# An antibody interface on a clostridial carrier-like protein

The target is a protein from Clostridia annotated as containing a putative Se/S carrier protein-like domain, and the sequence here may be just one domain of it. The binder is an antibody Fv, the paired variable domains of a heavy and a light chain.

Target sequence: MYENCKRERHTQLVISFKNTTAAMEMESRAKSENIYGRIIPLPSKISAGCGLAWKTEPDMRNETINFMQKEKIQWDAVYELDLF

Starting design: VH: QVQLVQSGAEVKKPGASVKVSCKASGYSFTTGSMHWVRQAPGQGLEWMGTIYLYNGKTNYAQKFQGRVSMTRDTSTSTVYMELSSLRYEDTAVYYCAREYLERLSEGLYLFINALAYWGQGTLVTVSS VL: QSVLTQPASVSGSPGQSITISCTGTSSDDVILNFVSWYQQHPGKAPKLMIYEVSKRPSGVSSRFSGSKSGNTASLTISGLQAEDEADYYCFSDANSKTRVFGGGTKLTVL

Modelled complex:
């Protein structure tokens, strides 16, 4: 595929949520606080209860989780995986 | 099994530097992070810093900022901790410790926020 | 930033239950949400006993349990045995980028 000749997979941090409300809260509050990352569809490899997840970099893990805890956002689990 | 094997004991003079290595095996090296923890004789555990293995970024305890440098070599699966301007109070056992990452499938790891794997420790003695 | 305070020592007799506390000095609850506990016998590296407040790794006896209430995490050892005599440390976030150990607790089994 021409467009993918130089693409690299790299390790991403993906945080699953307990429910859709938590994912929406994260999106809203992360935007207002300018927290690095974004909502994505839950990668198909991950078996979880909510179809949304937060994607960020592995070195942002503590900052992101501490933010979620401070804001009382109900996250479920933290994963590392290679994504494009 | 995950193993972390550290370099041997060192004796250094005040003002010198020491570089301790930690070779990892039995685990995908580029996942997660490595921590360095020291323990002075008769004292408790003291967290020194973290290096993220996929990109080499570091976070250091404020106490060591400016004196500590953590690096990794992915080709040898080895992490290094260098402590400069050594003082007598830097005499301690230095441990590397790794967060637990459960492999769920190829390329997918569950992160467990805890130091599950520890090296055997490296005694660094600072004396004149 | 935050200091985790543990009692310097605790003691108990075989068969008793004992509890080791770990109290944060920050008003921010997040400090203790990921607390983990480590056992260290003399001359050996620490061993993970409890993670994420109350979860037990495979191979750790169910006699070890963890809990948290407010700004205090607790490690409880039931059915105390001689081999439980060791130093115990809590470990958690100090802030978004740094971590900290508690001062450690020496457990003596009498």
């Amino acid at each position: 595929m021409y467009e993918n000749c130089k693409r690299e997979r790299h390790t991403q941090l993906v945080i699953s949520f307990k429910n859709t409300t938590a994912a929406m809260e994260m999106e809203s509050r992360a935007k207002s606080e300018n927290i690095y990352g974004r909502i994505i569809p839950l990668p198909s490899k991950i078996s979880a209860g909510c179809g949304l997840a937060w994607k960020t970099e592995p070195d942002m893990r503590n900052e992101t989780i501490n933010f979620m805890q401070k804001e009382k956002i109900q996250w479920d689990a933290v994963y590392e995986l290679d994504l494009f | 099994q995950v193993q972390l094997v550290q370099s041997g004991a060192e004796v250094k003079k005040p003002g010198a530097s020491v570089k301790v290595s930690c070779k990892a095996s039995g685990y995908s090296f580029t996942t997660g992070s490595m921590h360095w923890v020291r323990q002075a004789p008769g004292q408790g555990l003291e967290w020194m810093g973290t290096i993220y293995l996929y990109n080499g970024k570091t976070n250091y305890a404020q106490k060591f900022q400016g004196r500590v440098s953590m690096t990794r070599d992915t080709s040898t699966s080895t992490v290094y901790m260098e402590l400069s301007s050594l003082r007598y109070e830097d005499t301690a056992v230095y441990y590397c410790a790794r967060e637990y990452l459960e492999r769920l499938s190829e390329g997918l790891y569950l992160f467990i926020n805890a130091l599950a794997y520890w090296g055997q420790g490296t005694l660094v003695t600072v004396s004149s | 930033q935050s200091v985790l305070t543990q009692p310097a020592s605790v003691s108990g007799s075989p068969g008793q239950s004992i509890t080791i506390s770990c109290t944060g000095t920050s008003s921010d609850d997040v400090i203790l949400n990921f607390v983990s506990w480590y056992q260290q016998h003399p001359g050996k590296a620490p061993k993970l006993m409890i993670y994420e407040v109350s979860k037990r790794p495979s191979g750790v006896s169910s006699r070890f349990s963890g809990s948290k209430s407010g700004n205090t995490a607790s490690l409880t050892i039931s059915g105390l045995q001689a081999e439980d005599e060791a130093d115990y440390y809590c470990f958690s976030d100090a802030n978004s980028k740094t971590r900290v150990f508690g001062g450690g607790t020496k457990l003596t089994v009498l």

The site on the target includes a helical stretch from Pro58 to Lys70, a strand from Ala77 to Asp82, strand residues His10 and Thr11, and loop residues such as Lys45, Ile46 and Trp75. Numbering runs sequentially along each chain, without an antibody numbering scheme, and binder residues are labeled heavy-chain or light-chain.

All structures and binding outcomes here are computational predictions, and none has been measured in an assay. Each design modifies the best design so far and is compared with it. Substitutions are carried forward only when predicted binding improves.

## The strand and the start of the helix

The first design has methionine in place of heavy-chain Gly32 and isoleucine in place of heavy-chain Leu108, which is predicted to weaken binding. The backbone hydrogen bond from position 32 to the target's Glu80 disappears. Isoleucine keeps leucine's contacts with the target's Lys45, Ile46 and Leu81 but loses Tyr79, perhaps because it branches closer to the backbone.

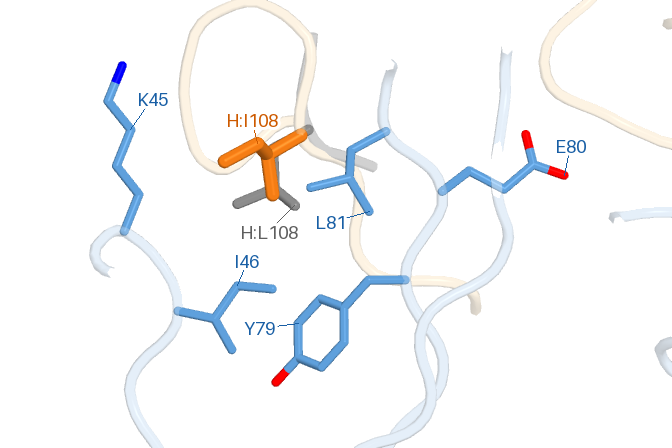
Isoleucine in place of heavy-chain Leu108 near Lys45, Ile46, Tyr79 and Leu81, with the old side chain gray, the new one orange and target residues blue. The close-ups each come from a single predicted structure, whose polar contacts are dashed; some don't hold up in repeat predictions, and the text doesn't count them.

With tryptophan in place of heavy-chain Tyr52, aspartate in place of heavy-chain Tyr109 and aspartate in place of light-chain Asn33, predicted binding decreases. Tryptophan touches the target's Pro58 as well as Asp59, while light-chain Asp33 loses the hydrogen bond to Gln69. Heavy-chain Asp109 keeps the backbone pairing with Glu80, but may put like charges too close together.

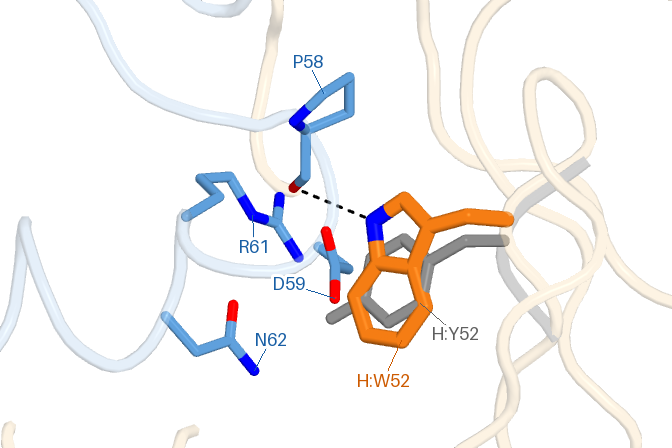
Tryptophan in place of heavy-chain Tyr52, with the target's Pro58 and Asp59.

Alanine in place of both heavy-chain Tyr52 and Leu110, with lysine in place of light-chain Arg99, is very harmful to predicted binding. No reliable bound arrangement emerges, so new contacts cannot be read. The tyrosine and leucine normally rest against the target's Asp59 and Tyr79, respectively, and shrinking both plausibly removes too much support.

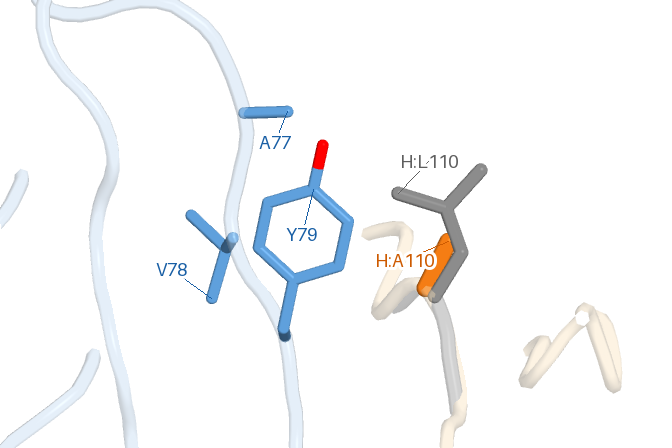
Alanine in place of heavy-chain Leu110, with the target's Ala77, Val78 and Tyr79.

Glutamine in place of heavy-chain Leu101 and leucine in place of light-chain Asp93 weaken modelled binding. Position 101 loses its faint contact with the target's Glu80. Position 93, which grazed Asn62 and Asn66, now lies against Asn62. These small shifts explain little, although leucine cannot hydrogen-bond to asparagine side chains as aspartate can.

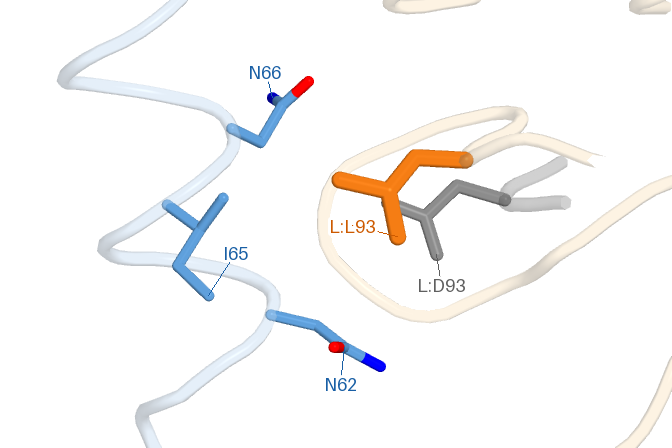
Leucine in place of light-chain Asp93, with the target's Asn62, Ile65 and Asn66.

For leucine in place of light-chain Asn33 and glutamate in place of light-chain Asp93, the prediction shows essentially no change in binding. Leucine still touches the target's Gln69 without the hydrogen bond, which suggests that bond is dispensable. Glutamate preserves the negative charge and only brushes Asn66.

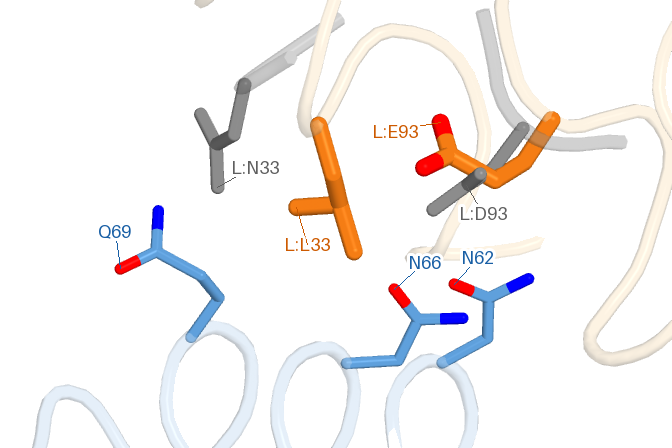
Leucine in place of light-chain Asn33 and glutamate in place of light-chain Asp93, with the target's Asn62, Asn66 and Gln69.

## The third heavy-chain loop and the strand edge

Tryptophan in place of both heavy-chain Tyr109 and Leu110 is predicted to be very harmful to binding. The two positions keep their respective contacts with the target's Glu80 and Tyr79, but neighboring heavy-chain Phe111 loses its backbone hydrogen bond to Val78. The bulky rings may push the loop out of alignment with the strand, a cost that new contacts elsewhere do not repay.

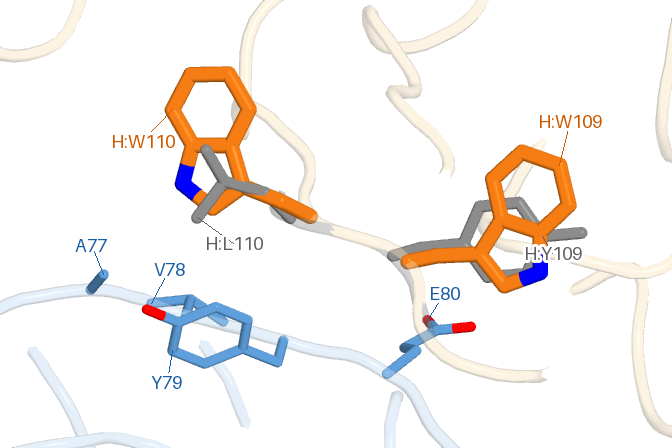
Tryptophan in place of heavy-chain Tyr109 and Leu110, with the target's Ala77 through Glu80.

Asparagine in place of heavy-chain Gly107, with arginine in place of light-chain Asn33, leaves predicted binding about as it is. Where glycine only skimmed the strand, asparagine sits against the target's Asp82 and hydrogen-bonds to its backbone. Arginine loses hold of Gln69. A gain and a loss may cancel, or both may be minor.

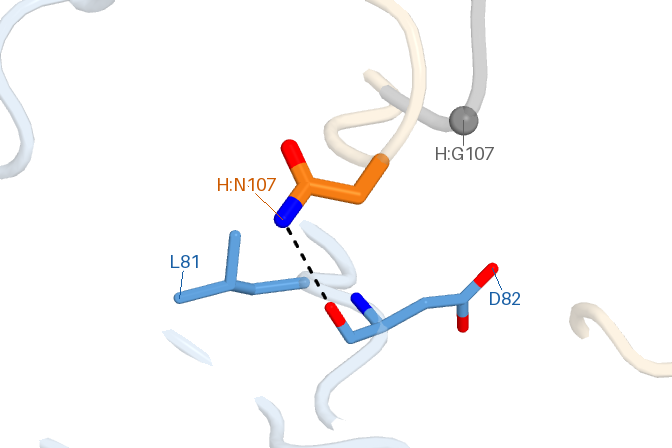
Asparagine in place of heavy-chain Gly107, with the target's Leu81 and Asp82.

## The helix face and the loops around it

With histidine in place of light-chain Val30 and glutamine in place of light-chain Arg99, predicted binding increases, and both are carried forward. Valine touched the target's Asn66 and Gln69, whereas histidine lies farther along the helix against Gln69 and Lys70, a surface that plausibly suits a polar ring. Position 99 still only grazes Asn62. Hydrogen bonds also appear from heavy-chain Ser33 to Arg61 and from light-chain Asp93 to Asn66.

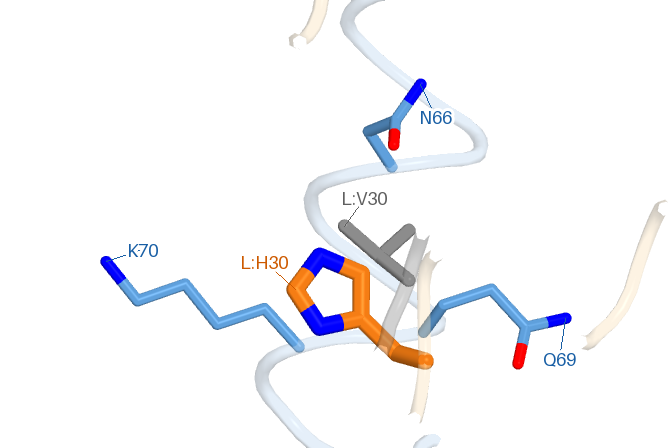
Histidine in place of light-chain Val30, with the target's Asn66, Gln69 and Lys70.

Serine in place of heavy-chain Tyr52, glycine in place of heavy-chain Tyr54 and phenylalanine in place of light-chain Ser96 are together harmful to modelled binding. The small residues give up the tyrosines' contacts with the target's Pro58, Asp59 and Thr11. Phenylalanine touches Asn66 as well as Glu63, but light-chain His30 comes away from Gln69 and Lys70. Lost surface on both chains probably outweighs the gain.

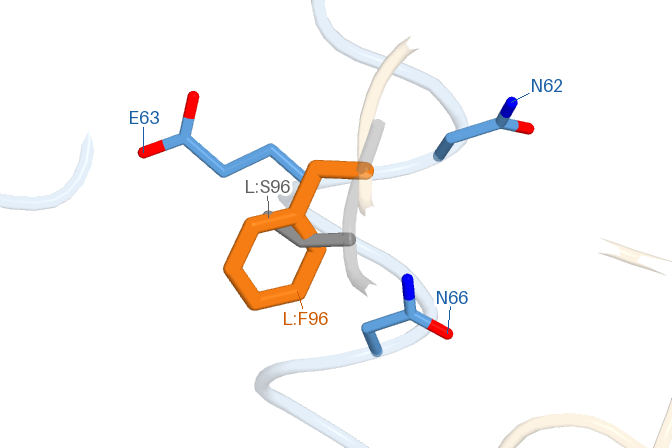
Phenylalanine in place of light-chain Ser96, with the target's Asn62, Glu63 and Asn66.

Tyrosine in place of heavy-chain Phe111, leucine in place of light-chain Ile31 and isoleucine in place of light-chain Phe34 strengthen predicted binding, and all three join the best design so far. Tyrosine keeps the ring contacts with the target's Arg61 and Val78 and the backbone bond to Val78, and adds a hydrogen bond to Arg61. Light-chain Leu31 newly brushes Asn66, while light-chain Ile34 loses Trp75 and loosens on Ile65 and Gln69. The added hydroxyl is a likely source of the gain, though it is not tested alone.

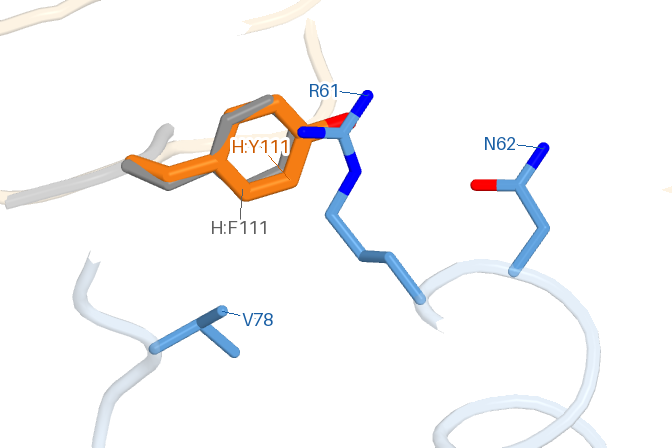
Tyrosine in place of heavy-chain Phe111, with the target's Arg61, Asn62 and Val78.

Phenylalanine in place of heavy-chain Gly32, asparagine in place of heavy-chain Leu110 and glycine in place of light-chain Ile34 cause a large decrease in predicted binding. Like methionine, phenylalanine at 32 loses the backbone bond to the target's Glu80, suggesting little room for a large side chain. Polar asparagine hardly reaches Tyr79, and glycine leaves the helix. Heavy-chain Gly107 also loses a backbone bond it had formed with Asp82.

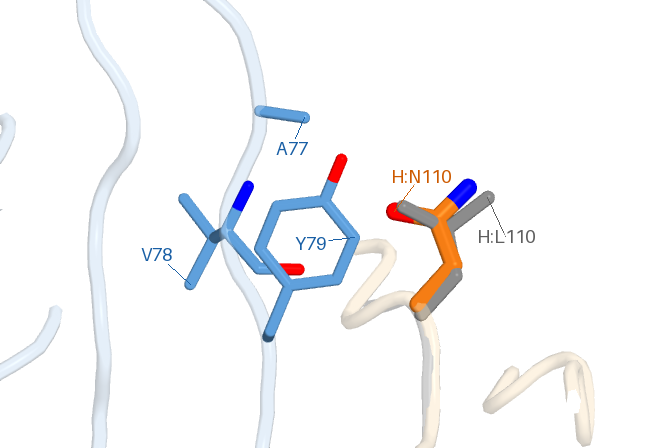
Asparagine in place of heavy-chain Leu110, with the target's Ala77, Val78 and Tyr79.

Valine in place of heavy-chain Thr31 and aspartate in place of light-chain Asn95 are inconsequential for computed binding. Valine sits more firmly against the target's Glu80 than threonine did, and position 95 remains at the fringe of Asn66. Both substitutions nearly preserve shape at lightly engaged positions, which may explain the tolerance.

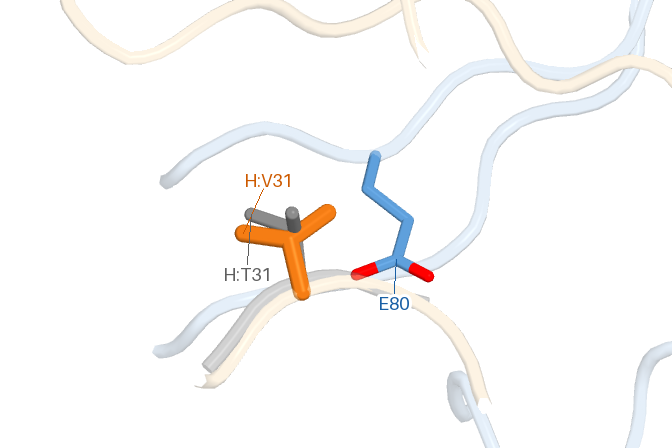
Valine in place of heavy-chain Thr31, with the target's Glu80.

Asparagine in place of heavy-chain Thr30, tyrosine in place of heavy-chain Gly107 and glutamine in place of light-chain Ile34 leave predicted binding roughly unchanged. Position 30 trades a faint contact with the target's Glu80 for one with Thr11. Tyrosine keeps the backbone bond to Asp82 and lies against Asp82 and Phe84, while glutamine settles on Ile65. These gains may be offset by lost hydrogen bonds from heavy-chain Glu106 to Lys45 and from light-chain Ser96 to Glu63.

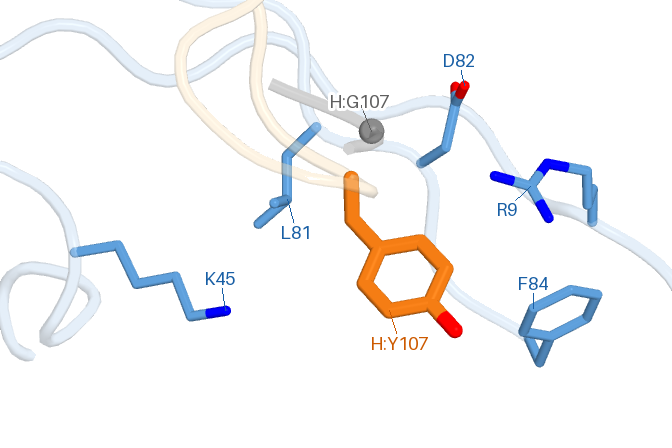
Tyrosine in place of heavy-chain Gly107, with the target's Lys45, Asp82 and Phe84.

With tryptophan in place of heavy-chain Tyr100, glutamate in place of light-chain Asp29 and phenylalanine in place of light-chain Ile34, predicted binding increases, and all three are kept. Positions 100 and 29 have no consistent target contact before or after. The restored phenylalanine covers the target's Ile65, Gln69 and Trp75, a largely hydrophobic patch that isoleucine scarcely reached. That is the visible gain, though indirect effects of the other two remain possible.

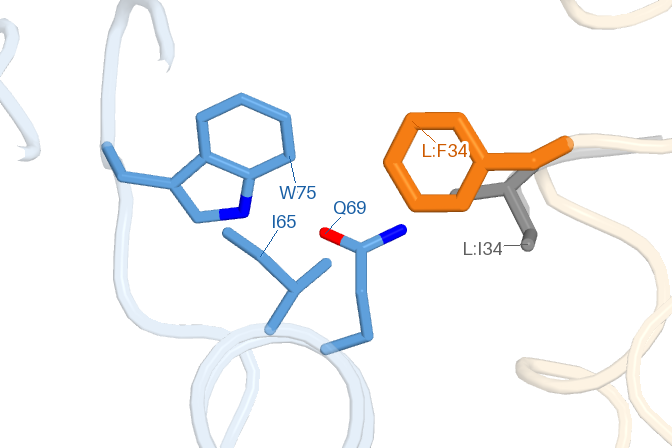
Phenylalanine in place of light-chain Ile34, with the target's Ile65, Gln69 and Trp75.

Phenylalanine in place of heavy-chain Tyr111, aspartate in place of light-chain Glu29 and valine in place of light-chain His30, all returns to starting residues, are harmful to predicted binding. Phenylalanine keeps only the backbone bond to the target's Val78, losing Arg61. Valine gives up histidine's contacts with Gln69 and Lys70 and a hydrogen bond it had acquired with Asn66. Position 29 stays out of contact, so the two polar rings are the likelier contributors.

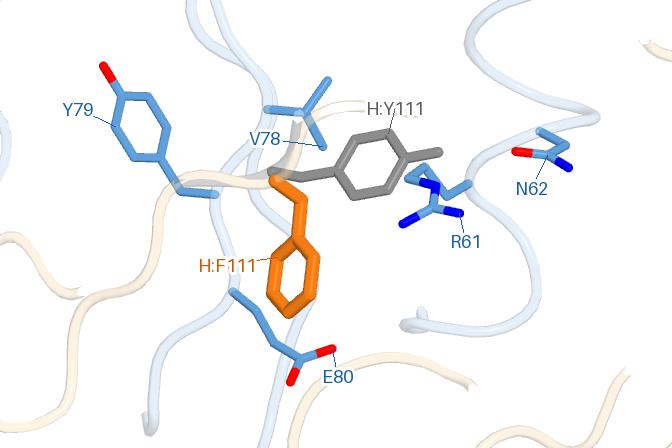
Phenylalanine in place of heavy-chain Tyr111, with the target's Arg61 and Val78.

## The heavy chain across helix and strand

Glycine in place of heavy-chain Ser33 and isoleucine in place of heavy-chain Tyr52 strengthen modelled binding, and both are carried forward. Glycine drops a marginal contact with the target's Arg61, and isoleucine touches Pro58 and Asp59 just as tyrosine did. Heavy-chain Lys57 loses its salt bridge to Asp59. The contacts do not explain the improvement, though the smaller pair may fit more comfortably.

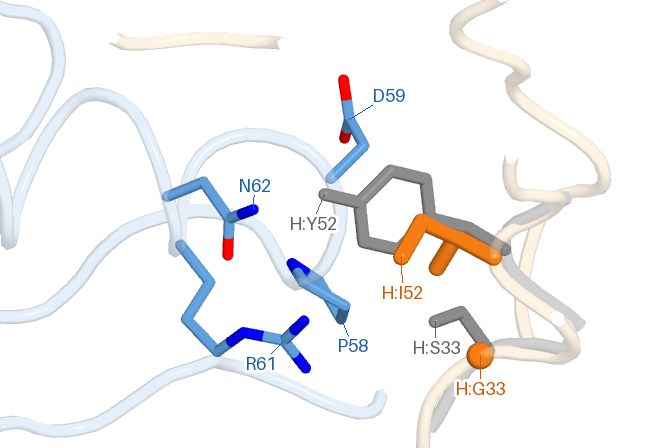
Isoleucine in place of heavy-chain Tyr52 and glycine in place of heavy-chain Ser33, with the target's Pro58, Asp59 and Arg61.

Tryptophan in place of both heavy-chain Leu104 and Gly107, with glutamate in place of light-chain Gln99, produces a large decrease in predicted binding. The tryptophans maintain contact with the target's Tyr79 and Asp82, and glutamate gains a hydrogen bond to Asn62, but heavy-chain Glu106 loses its backbone bond to Lys45. This hardly accounts for so large a drop. Position 107 tolerates tyrosine, so any crowding may stem from position 104 or the two rings together.

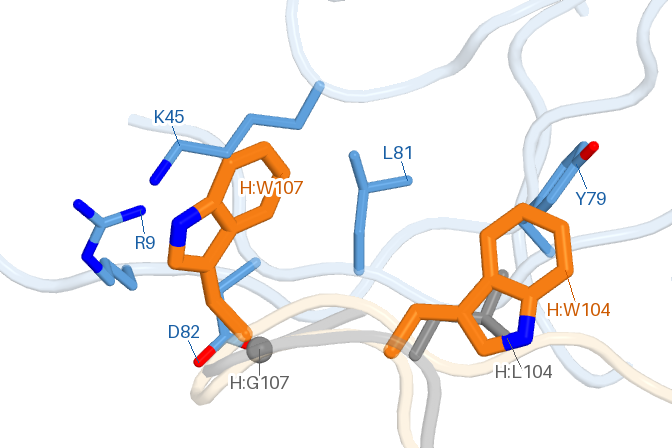
Tryptophan in place of heavy-chain Leu104 and Gly107, with the target's Lys45, Tyr79 and Asp82.

Histidine in place of heavy-chain Leu101 and phenylalanine in place of heavy-chain Leu110 are very harmful to predicted binding. Histidine loses the leucine's contact with the target's Glu80. Phenylalanine touches Ala77 as well as Tyr79, but heavy-chain Gly107 loses its backbone bond to Asp82. As with tryptophan at 110, a ring there accompanies broken strand pairing, possibly by displacing the loop.

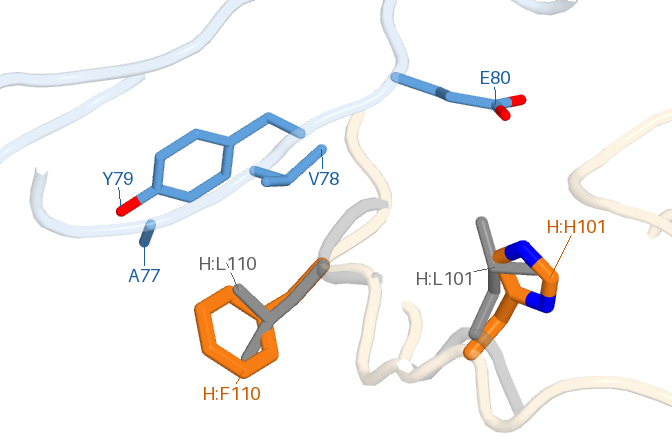
Phenylalanine in place of heavy-chain Leu110 and histidine in place of heavy-chain Leu101, with the target's Ala77, Tyr79 and Glu80.

## The assembled interface

The best design overall is the one that introduces heavy-chain Gly33 and Ile52. It also carries heavy-chain Trp100 and Tyr111 and light-chain Glu29, His30, Leu31 and Gln99. Its predicted binding is far better than that of the starting design, and its interface is modelled with confidence.

Final design: VH: QVQLVQSGAEVKKPGASVKVSCKASGYSFTTGGMHWVRQAPGQGLEWMGTIILYNGKTNYAQKFQGRVSMTRDTSTSTVYMELSSLRYEDTAVYYCAREWLERLSEGLYLYINALAYWGQGTLVTVSS VL: QSVLTQPASVSGSPGQSITISCTGTSSDEHLLNFVSWYQQHPGKAPKLMIYEVSKRPSGVSSRFSGSKSGNTASLTISGLQAEDEADYYCFSDANSKTQVFGGGTKLTVL

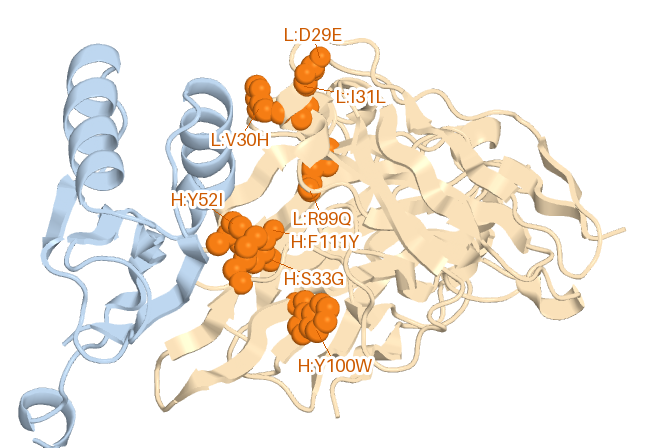
The whole final complex, with the target pale blue, the binder pale orange and side chains that differ from the start as orange spheres.

## What this target wants from a binder

The predictions favor a heavy-chain loop that pairs with the target's strand, backbone to backbone, from positions 107, 109 and 111 to Asp82, Glu80 and Val78. Leucine is preferred at heavy-chain 101, 104, 108 and 110, the last three meeting the target's Tyr79. Every design replacing heavy-chain Leu110, whether with a small, polar or aromatic residue, fares far worse, although none changes it alone. Glycine at heavy-chain 32 preserves a hydrogen bond to Glu80.

Along the helix, the predictions favor heavy-chain Tyr111 and Glu99 to hydrogen-bond and ion-pair with the target's Arg61, light-chain His30 against Asn66, Gln69 and Lys70, and light-chain Phe34 over Ile65 and Trp75. Medium-sized, hydrophobic heavy-chain Ile52 and aromatic Tyr54 cover the region around Pro58, while light-chain Asp93 and Lys97 supply polar partners for Asn66 and Glu63.

The predictions argue against stripping side chains from heavy-chain 52 and 54, placing large ones at heavy-chain 32, or crowding the strand-pairing loop with extra rings. Added contacts bring little in these models when they come at the cost of the backbone hydrogen bonds that align binder and target.